A phenylalanine on one of the target's strands lay at the heart of this site, among hydrophobic neighbours and within a rim rich in acidic residues. The target was a DUF4488 domain-containing protein from Bacteroidota, and the binder a 79-residue helical minibinder.

Target: MRNVLLTLIISLAVLPASAQDQHIGTWQNNDNGDIGYVKFNAEGYAWFIINNTPQGGPSFTLDGEQCKMTYTVNYDAVPHTVDFIITSLESGQVVEKQLGIFAFKTDYQTMYLCLDLYRRNRPTTFEEDYTMVLARLWQ

Starting binder: SAVRKEFERLKYLAEAAKGPEEKMKRLYEAVPFVKKNGFKEEFFKFLARLAENEPDVATKVDLYFVLVHLLFNSPGESQ

In silico complex, binder last:
């Protein structure tokens, strides 16, 4: 009796986990006349770019204050979570956090991003009025 | 018009707020009304003025994220 076929089936059942980097890249607001982008890089920096004016990354200025914007994600959360962390480079202190949730369409070309800016409470649902619909920008 | 009067009232309440928590609540809650009723450009200029005059860095960041919500949160304005 030979079990060679069963051995091969067991070996194929071990698949790698999905990558948790689908957010990395540049994401465009697809509302036509308003040009906005959200960018995440692999080093943990994020940008919001509005009217060709970037805010975020490892160094940017908010009216004379030098800051950085970093992010963290949790793909194991349901919905997935994102935190944007703004740190003053002058004091070294975290000056603000923006808490959010995100999800993708099945092809990973559309991101839904929902932030709660008022109470610093993480959203639990994608409320229509406060959810950004972002398209992945190639290049 | 009634829509114009409501917009002016929302701006007044935000400016008359007794502290940054109430101010941010008023501004954040105004965003859907502003977008639905075509006041986006006017409200952008209003927020920019508030941010320019704001001395507290955390409040400037909060105002910047109200601008993010104004310019990105547009499900009814999608193609």
């Amino acid at each position: 009796m030979r079990n060679v076929l069963l051995t091969l089936i067991i070996s194929l059942a071990v698949l790698p986990a999905s990558a948790q980097d689908q957010h990395i890249g540049t994401w465009q607001n697809n509302d036509n006349g308003d040009i906005g982008y959200v960018k995440f890089n692999a080093e943990g920096y994020a940008w919001f770019i509005i009217n060709n004016t970037p805010q975020g990354g490892p160094s940017f200025t908010l009216d004379g204050e030098q800051c950085k914007m970093t992010y963290t994600v949790n793909y194991d959360a349901v919905p997935h979570t994102v935190d944007f962390i703004i740190t003053s480079l002058e004091s070294g202190q975290v000056v603000e956090k923006q808490l959010g949730i995100f999800a993708f369409k099945t092809d990973y070309q559309t991101m839904y991003l929902c932030l709660d800016l008022y109470r610093r409470n993480r959203p639990t649902t994608f409320e229509e009025d406060y959810t950004m619909v972002l398209a992945r920008l190639w290049q | 018009s009634a829509v114009r009067k409501e917009f002016e009232r929302l701006k007044y309440l935000a400016e008359a707020a007794k502290g940054p928590e109430e101010k941010m609540k008023r501004l954040y809650e105004a965003v859907p009304f502003v977008k639905k009723n075509g006041f986006k450009e006017e409200f952008f200029k209003f927020l920019a003025r508030l941010a320019e005059n704001e001395p507290d860095v955390a409040t400037k960041v909060d105002l910047y994220f109200v601008l993010v919500h104004l310019l990105f949160n547009s499900p009814g304005e999608s193609q």

The structures and effects on binding are computed, so they are plausible estimates rather than measurements.

The binder's fourth helix lay across that phenylalanine, Phe48, while its second helix met the target's Leu117, Tyr118 and Tyr130. Each variant was made from the best design so far, called the parent.

## Positions 18, 62 and 68

This variant had proline in place of Lys18, glutamine in place of Asp62 and isoleucine in place of Val68. Lys18 had no lasting contact, Val68 touched the target's Phe48, and Asp62 bonded to its Gln98 and Arg120, close to the like-charged Glu96. The combination was judged likely to harm binding. Gln62 hydrogen-bonded to Arg120 but lacked the salt bridge, while Ile68 reached the target's Ile50 and Met132. No single replacement could be blamed.

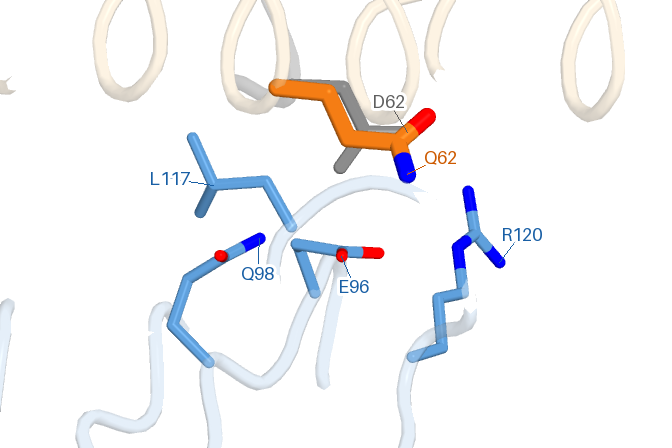
Glutamine (orange) in place of Asp62 (gray), with the target's Glu96, Gln98 and Arg120 (blue). Throughout, dashed lines are the polar contacts of just the one model drawn; the text counts only contacts that most of the models share.

## Position 73

Phenylalanine went in place of Asn73, which grazed the target's Thr131 and Met132. In the model, this appeared to compromise binding. The ring settled against the target's Asp31, probably a poor partner for a nonpolar group.

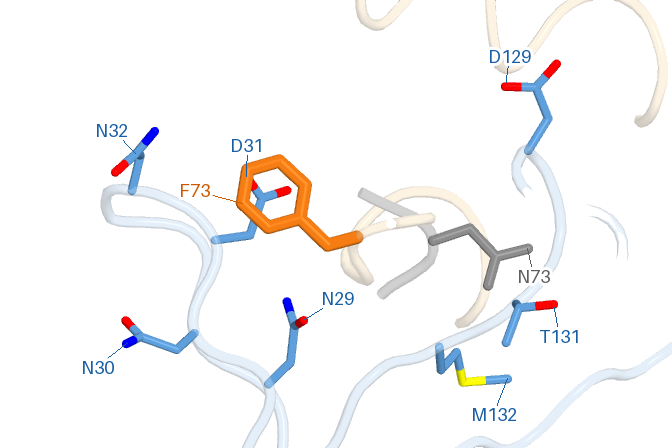
Phenylalanine in place of Asn73, with target residues including Asp31, Thr131 and Met132.

## Position 25

Arginine in place of Lys25, which rested on the target's Tyr118, left predicted binding essentially unchanged. Arg25 only brushed the ring, suggesting that little depended on this contact. The parent stood.

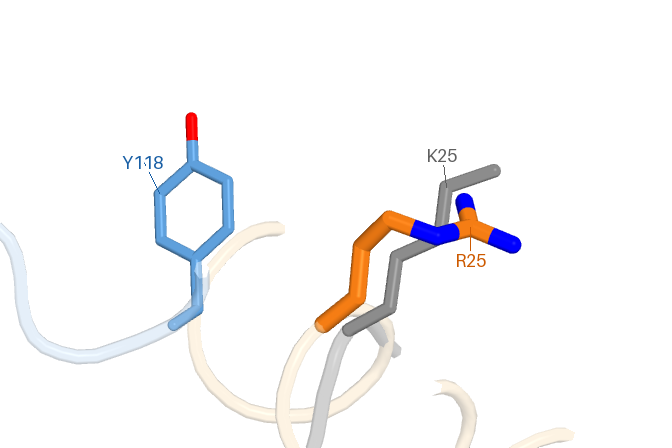
Arginine in place of Lys25, with the target's Tyr118.

## Position 64

Leucine went in place of Tyr64, which touched the target's Phe48, Ile50 and Gln55 and hydrogen-bonded to the Phe48 backbone. The variant won on predicted affinity and became the parent. Leu64 kept only Gln55, while the binder's Lys60 gained the target's Leu62. The smaller side chain may have let the helix settle better, but the contacts alone did not explain the gain.

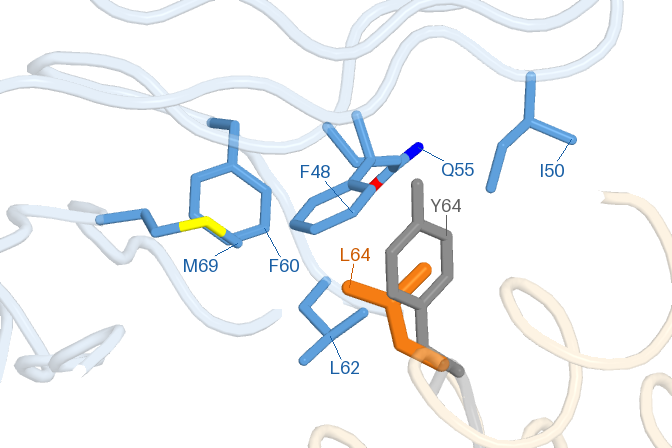
Leucine in place of Tyr64, with target residues including Phe48, Ile50 and Gln55.

## Positions 60, 64 and 73

Next came arginine in place of Lys60, tyrosine in place of Leu64 and alanine in place of Asn73. The old residues touched, respectively, the target's Leu62 and Asp63, its Gln55, and its Asn29 and Asp31. Introducing the three left computed affinity about the same, and none was kept. Arg60 formed a salt bridge with the target's Glu65, Tyr64 regained its old contacts, and Ala73 met the target's Tyr130. Gains and losses may have cancelled.

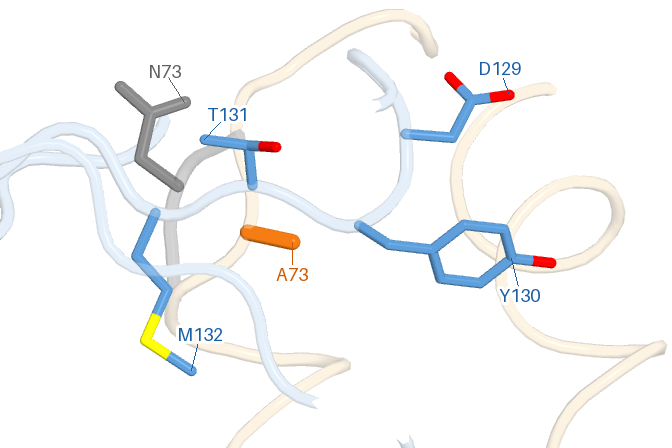
Alanine in place of Asn73 near the target's Tyr130 and Thr131, with the old binder laid onto the new pose.

## Positions 31, 60 and 76

This variant had glutamate in place of Val31, tyrosine in place of Lys60 and alanine in place of Gly76. Val31 had no regular target partner, Lys60 met the target's Leu62 and Asp63, and the Gly76 backbone bonded to its Glu128. Predicted binding deteriorated sharply. The model could not place the binder reliably, so there were no contacts to explain why.

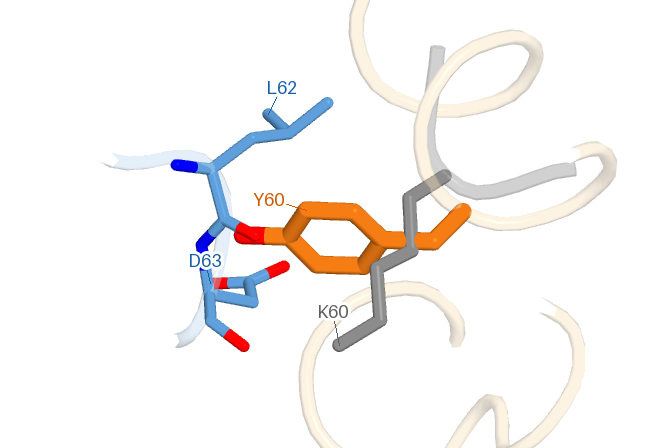
Tyrosine in place of Lys60 near the target's Leu62 and Asp63, with the variant laid onto the parent's pose.

## Positions 32, 64 and 74

Arginine went in place of Pro32, tyrosine in place of Leu64 and lysine in place of Ser74. Pro32 lay against the target's Asp129 and Tyr130, Leu64 met its Gln55, and Ser74 skimmed its Glu128 loop. The set was judged likely to be very detrimental to binding, and no trustworthy complex emerged. Tyr64 had been accommodated before, so suspicion fell on the long basic side chains, which perhaps lacked room.

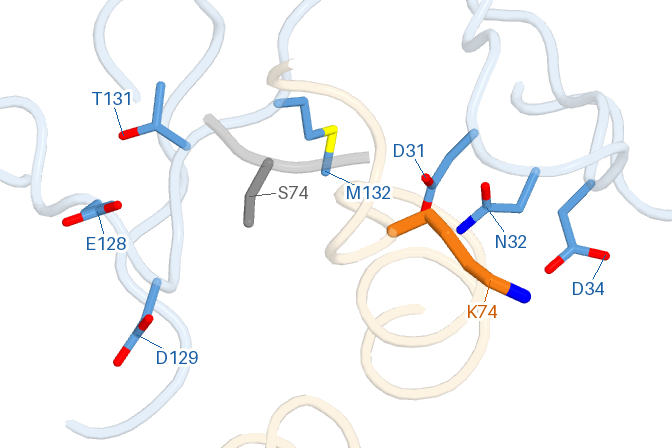
Lysine in place of Ser74 near the target's Glu128, Asp129 and Thr131, with the variant laid onto the parent's pose.

## Position 75

Alanine in place of Pro75, which touched the target's Thr131 and Val133, appeared neutral for modelled binding and was not kept. Ala75 made backbone hydrogen bonds with the target's Glu128 and Thr131, helped by an amide hydrogen that proline lacks. The lost nonpolar contact may have offset them.

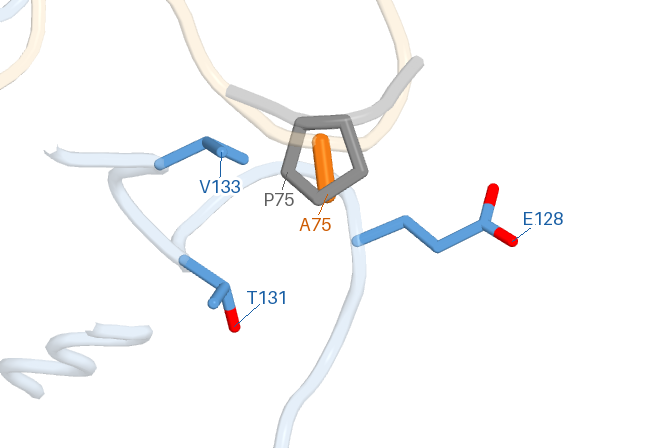
Alanine in place of Pro75, with the target's Glu128, Thr131 and Val133.

## Positions 51 and 65

Here asparagine went in place of Ala51, which scarcely reached the target's Asp63, and lysine in place of Phe65, which nestled among its Phe48, Met69, Ile86, Gln98 and Leu115. The pair greatly weakened predicted binding, leaving the binder's placement uncertain. A charge in that largely hydrophobic pocket was the likeliest cause, though it was not tested alone.

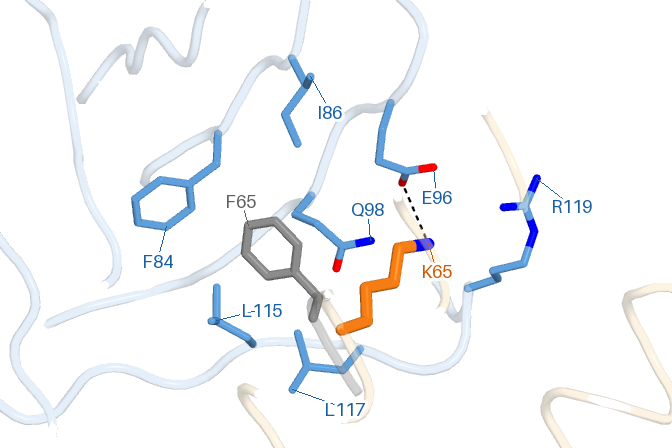
Lysine in place of Phe65, with target residues including Ile86, Gln98 and Leu115.

## Positions 32, 60 and 75

This variant had asparagine in place of Pro32, phenylalanine in place of Lys60 and threonine in place of Pro75. The old residues met, respectively, the target's Asp129 and Tyr130, its Leu62 and Asp63, and its Thr131 and Val133. The variant lost heavily on predicted affinity. Thr75 gained backbone hydrogen bonds, but Asn32 hardly reached its partners and Phe60 put an uncharged ring against Asp63. Either of the latter two could have been costly.

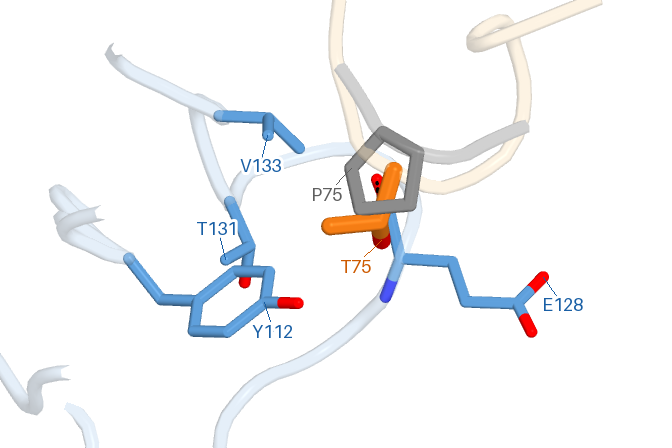
Threonine in place of Pro75, with the target's Tyr112, Glu128, Thr131 and Val133.

## Positions 74 and 75

Threonine went in place of Ser74, which skimmed the target's Glu128 loop, and isoleucine in place of Pro75, which touched its Thr131 and Val133. Introducing both increased predicted affinity, giving a new parent. Thr74 hydrogen-bonded to the Glu128 backbone and lay against the target's Asp129, Tyr130 and Thr131. Ile75 made the backbone bonds seen with alanine, kept proline's partners and added the target's Tyr112. Together, these branched side chains probably seated the binder's tail more snugly.

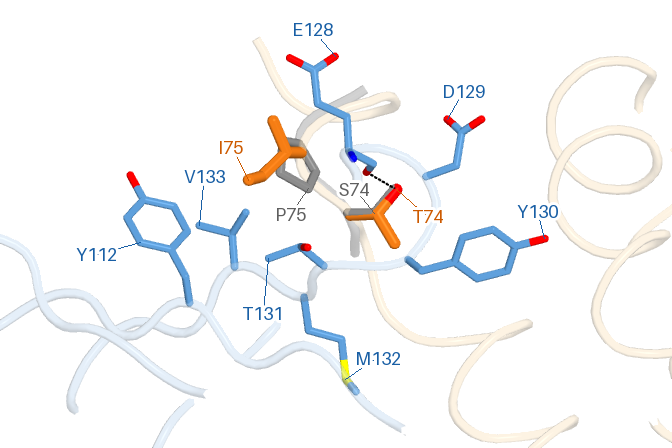
Threonine and isoleucine in place of Ser74 and Pro75, with target residues including Tyr112, Glu128, Thr131 and Val133.

## Positions 34, 62 and 71

Next came alanine in place of Val34, glutamine in place of Asp62 and lysine in place of Leu71. Val34 made no lasting contact, Asp62 sat by the target's Glu96 and Gln98, and Leu71 touched its Ile50. Computed binding improved, and all three were carried forward.

Lys71 kept Ile50 while forming a salt bridge with the target's Asp34, and Gln62 turned a like-charge encounter with Glu96 into a hydrogen bond. Both made chemical sense, but neither was isolated, and Gln62 had earlier been part of a losing variant.

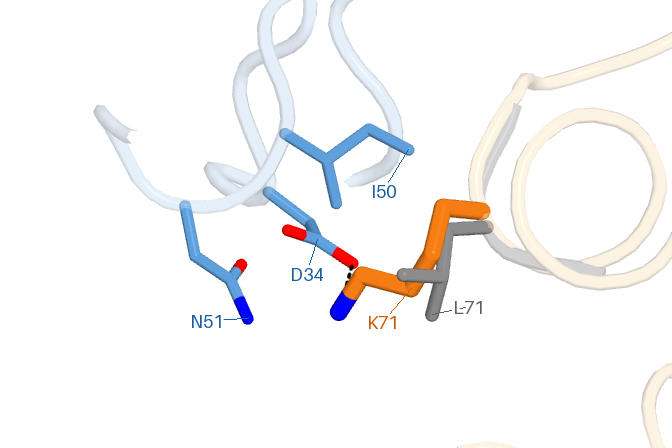
Lysine in place of Leu71, with the target's Asp34, Ile50 and Asn51.

## Positions 69 and 72

Isoleucine went in place of His69, which touched the target's Leu115, Leu117 and Tyr130, and leucine in place of Phe72, which covered its Asn29, Gly36, Tyr37, Val38, Met132 and Leu134. The pair was predicted to be detrimental to binding. Ile69 lost Tyr130, and Leu72 lost Tyr37, Val38 and Leu134. The aliphatic side chains probably covered this surface less well than the rings.

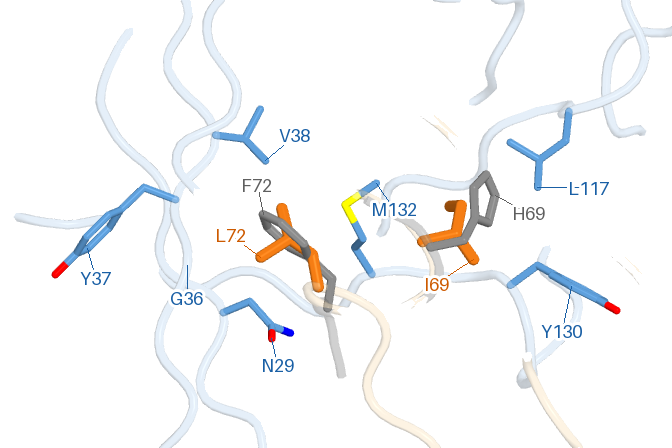
Isoleucine and leucine in place of His69 and Phe72, with target residues including Gly36, Val38, Leu117 and Tyr130.

## Position 57

Lysine in place of Val57, which touched the target's Glu65 and Val95, appeared neutral in the prediction, and the parent stood. Lys57 gained a salt bridge with Glu65 but gave up Val95, apparently an even trade.

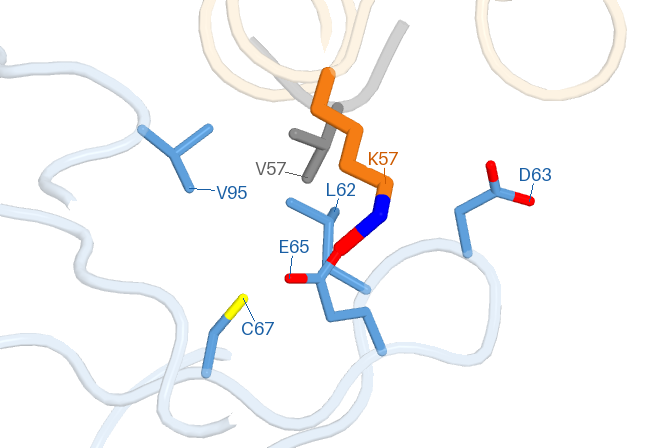
Lysine in place of Val57, with target residues including Glu65 and Val95.

## Positions 61 and 72

Glutamate went in place of Val61, which met the target's Leu62, Ile86 and Glu96, and leucine in place of Phe72, which covered the patch around its Gly36. This severely weakened modelled binding. Leu72 shed the same partners as before, while Glu61 pressed a negative charge against hydrophobic residues and Glu96, plausibly explaining the steeper fall.

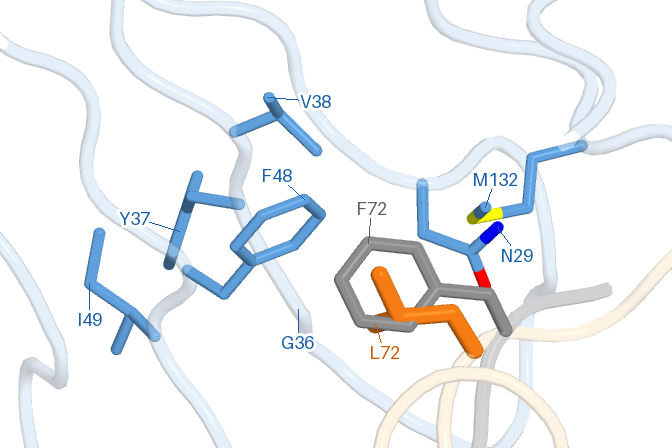
Leucine in place of Phe72, with target residues including Gly36, Tyr37, Val38 and Met132.

## Positions 74 and 79

This variant had serine in place of Thr74, which lay along the target's Glu128 to Thr131, and leucine in place of Gln79, which grazed Glu128. It lost on predicted affinity. Ser74 kept only the target's Asp129, and Leu79 found no stable partner. That suggested threonine's methyl group mattered, though Leu79 may have contributed.

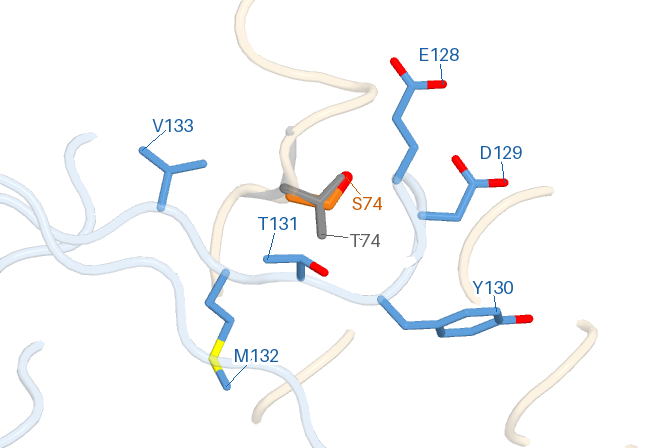
Serine in place of Thr74, with the target's Glu128 through Val133.

## Position 39

Introducing tyrosine in place of Phe39, which had no lasting target contact, decreased computed affinity. Tyr39 made none either. Elsewhere, the binder's Met24 lost the target's Tyr118 and Gln62 lost its hydrogen bond to the target's Glu96, so any effect was presumably indirect.

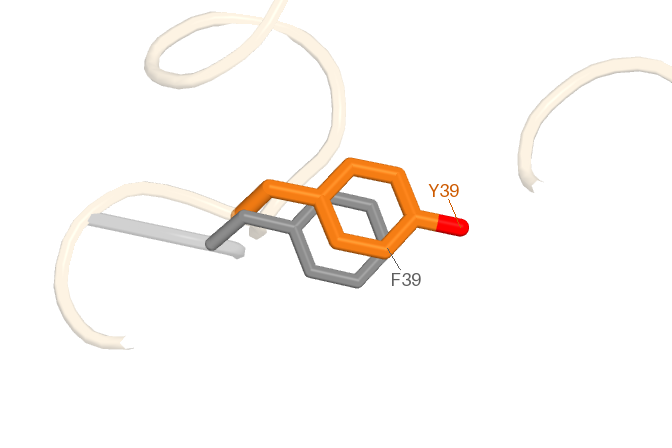
Tyrosine in place of Phe39, with no target residue close enough to draw.

## The best design

The best design carried Ala34, Gln62, Leu64, Lys71, Thr74 and Ile75. It was predicted to bind far better than the start, with a confidently modelled interface.

Final binder: SAVRKEFERLKYLAEAAKGPEEKMKRLYEAVPFAKKNGFKEEFFKFLARLAENEPDVATKVQLLFVLVHLKFNTIGESQ

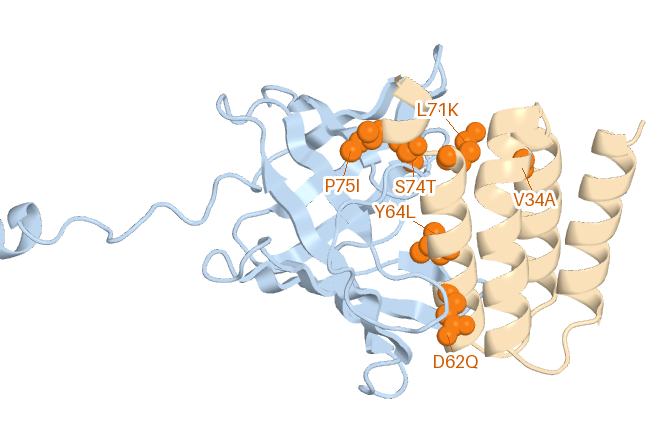
The final complex, with the target pale blue, the binder pale orange and the replaced side chains as orange spheres.

## What the target wants

The predictions favored a hydrophobic centre on the binder: Phe65 in the pocket by the target's Phe48, Phe72 over its Gly36, and Val61 against its Ile86. Leucine outperformed tyrosine at binder position 64. His69 and Pro32 were best retained against the target's Tyr130, and the tail did best with Thr74 and Ile75, which combined backbone bonding with close packing.

At the acidic rim, the favored binder had Lys60 by the target's Asp63, Lys71 by its Asp34 and neutral Gln62 by its Glu96. Extra positive charge was not enough by itself, as Lys57 showed.

The predictions argued against charges at binder positions 61 and 65, aromatic rings at 60 and 73, leucine at 72, lysine or serine at 74, and tyrosine at 39. Apart from the replacements at 39 and 73, these came in combination with others, so their individual costs remain inferences.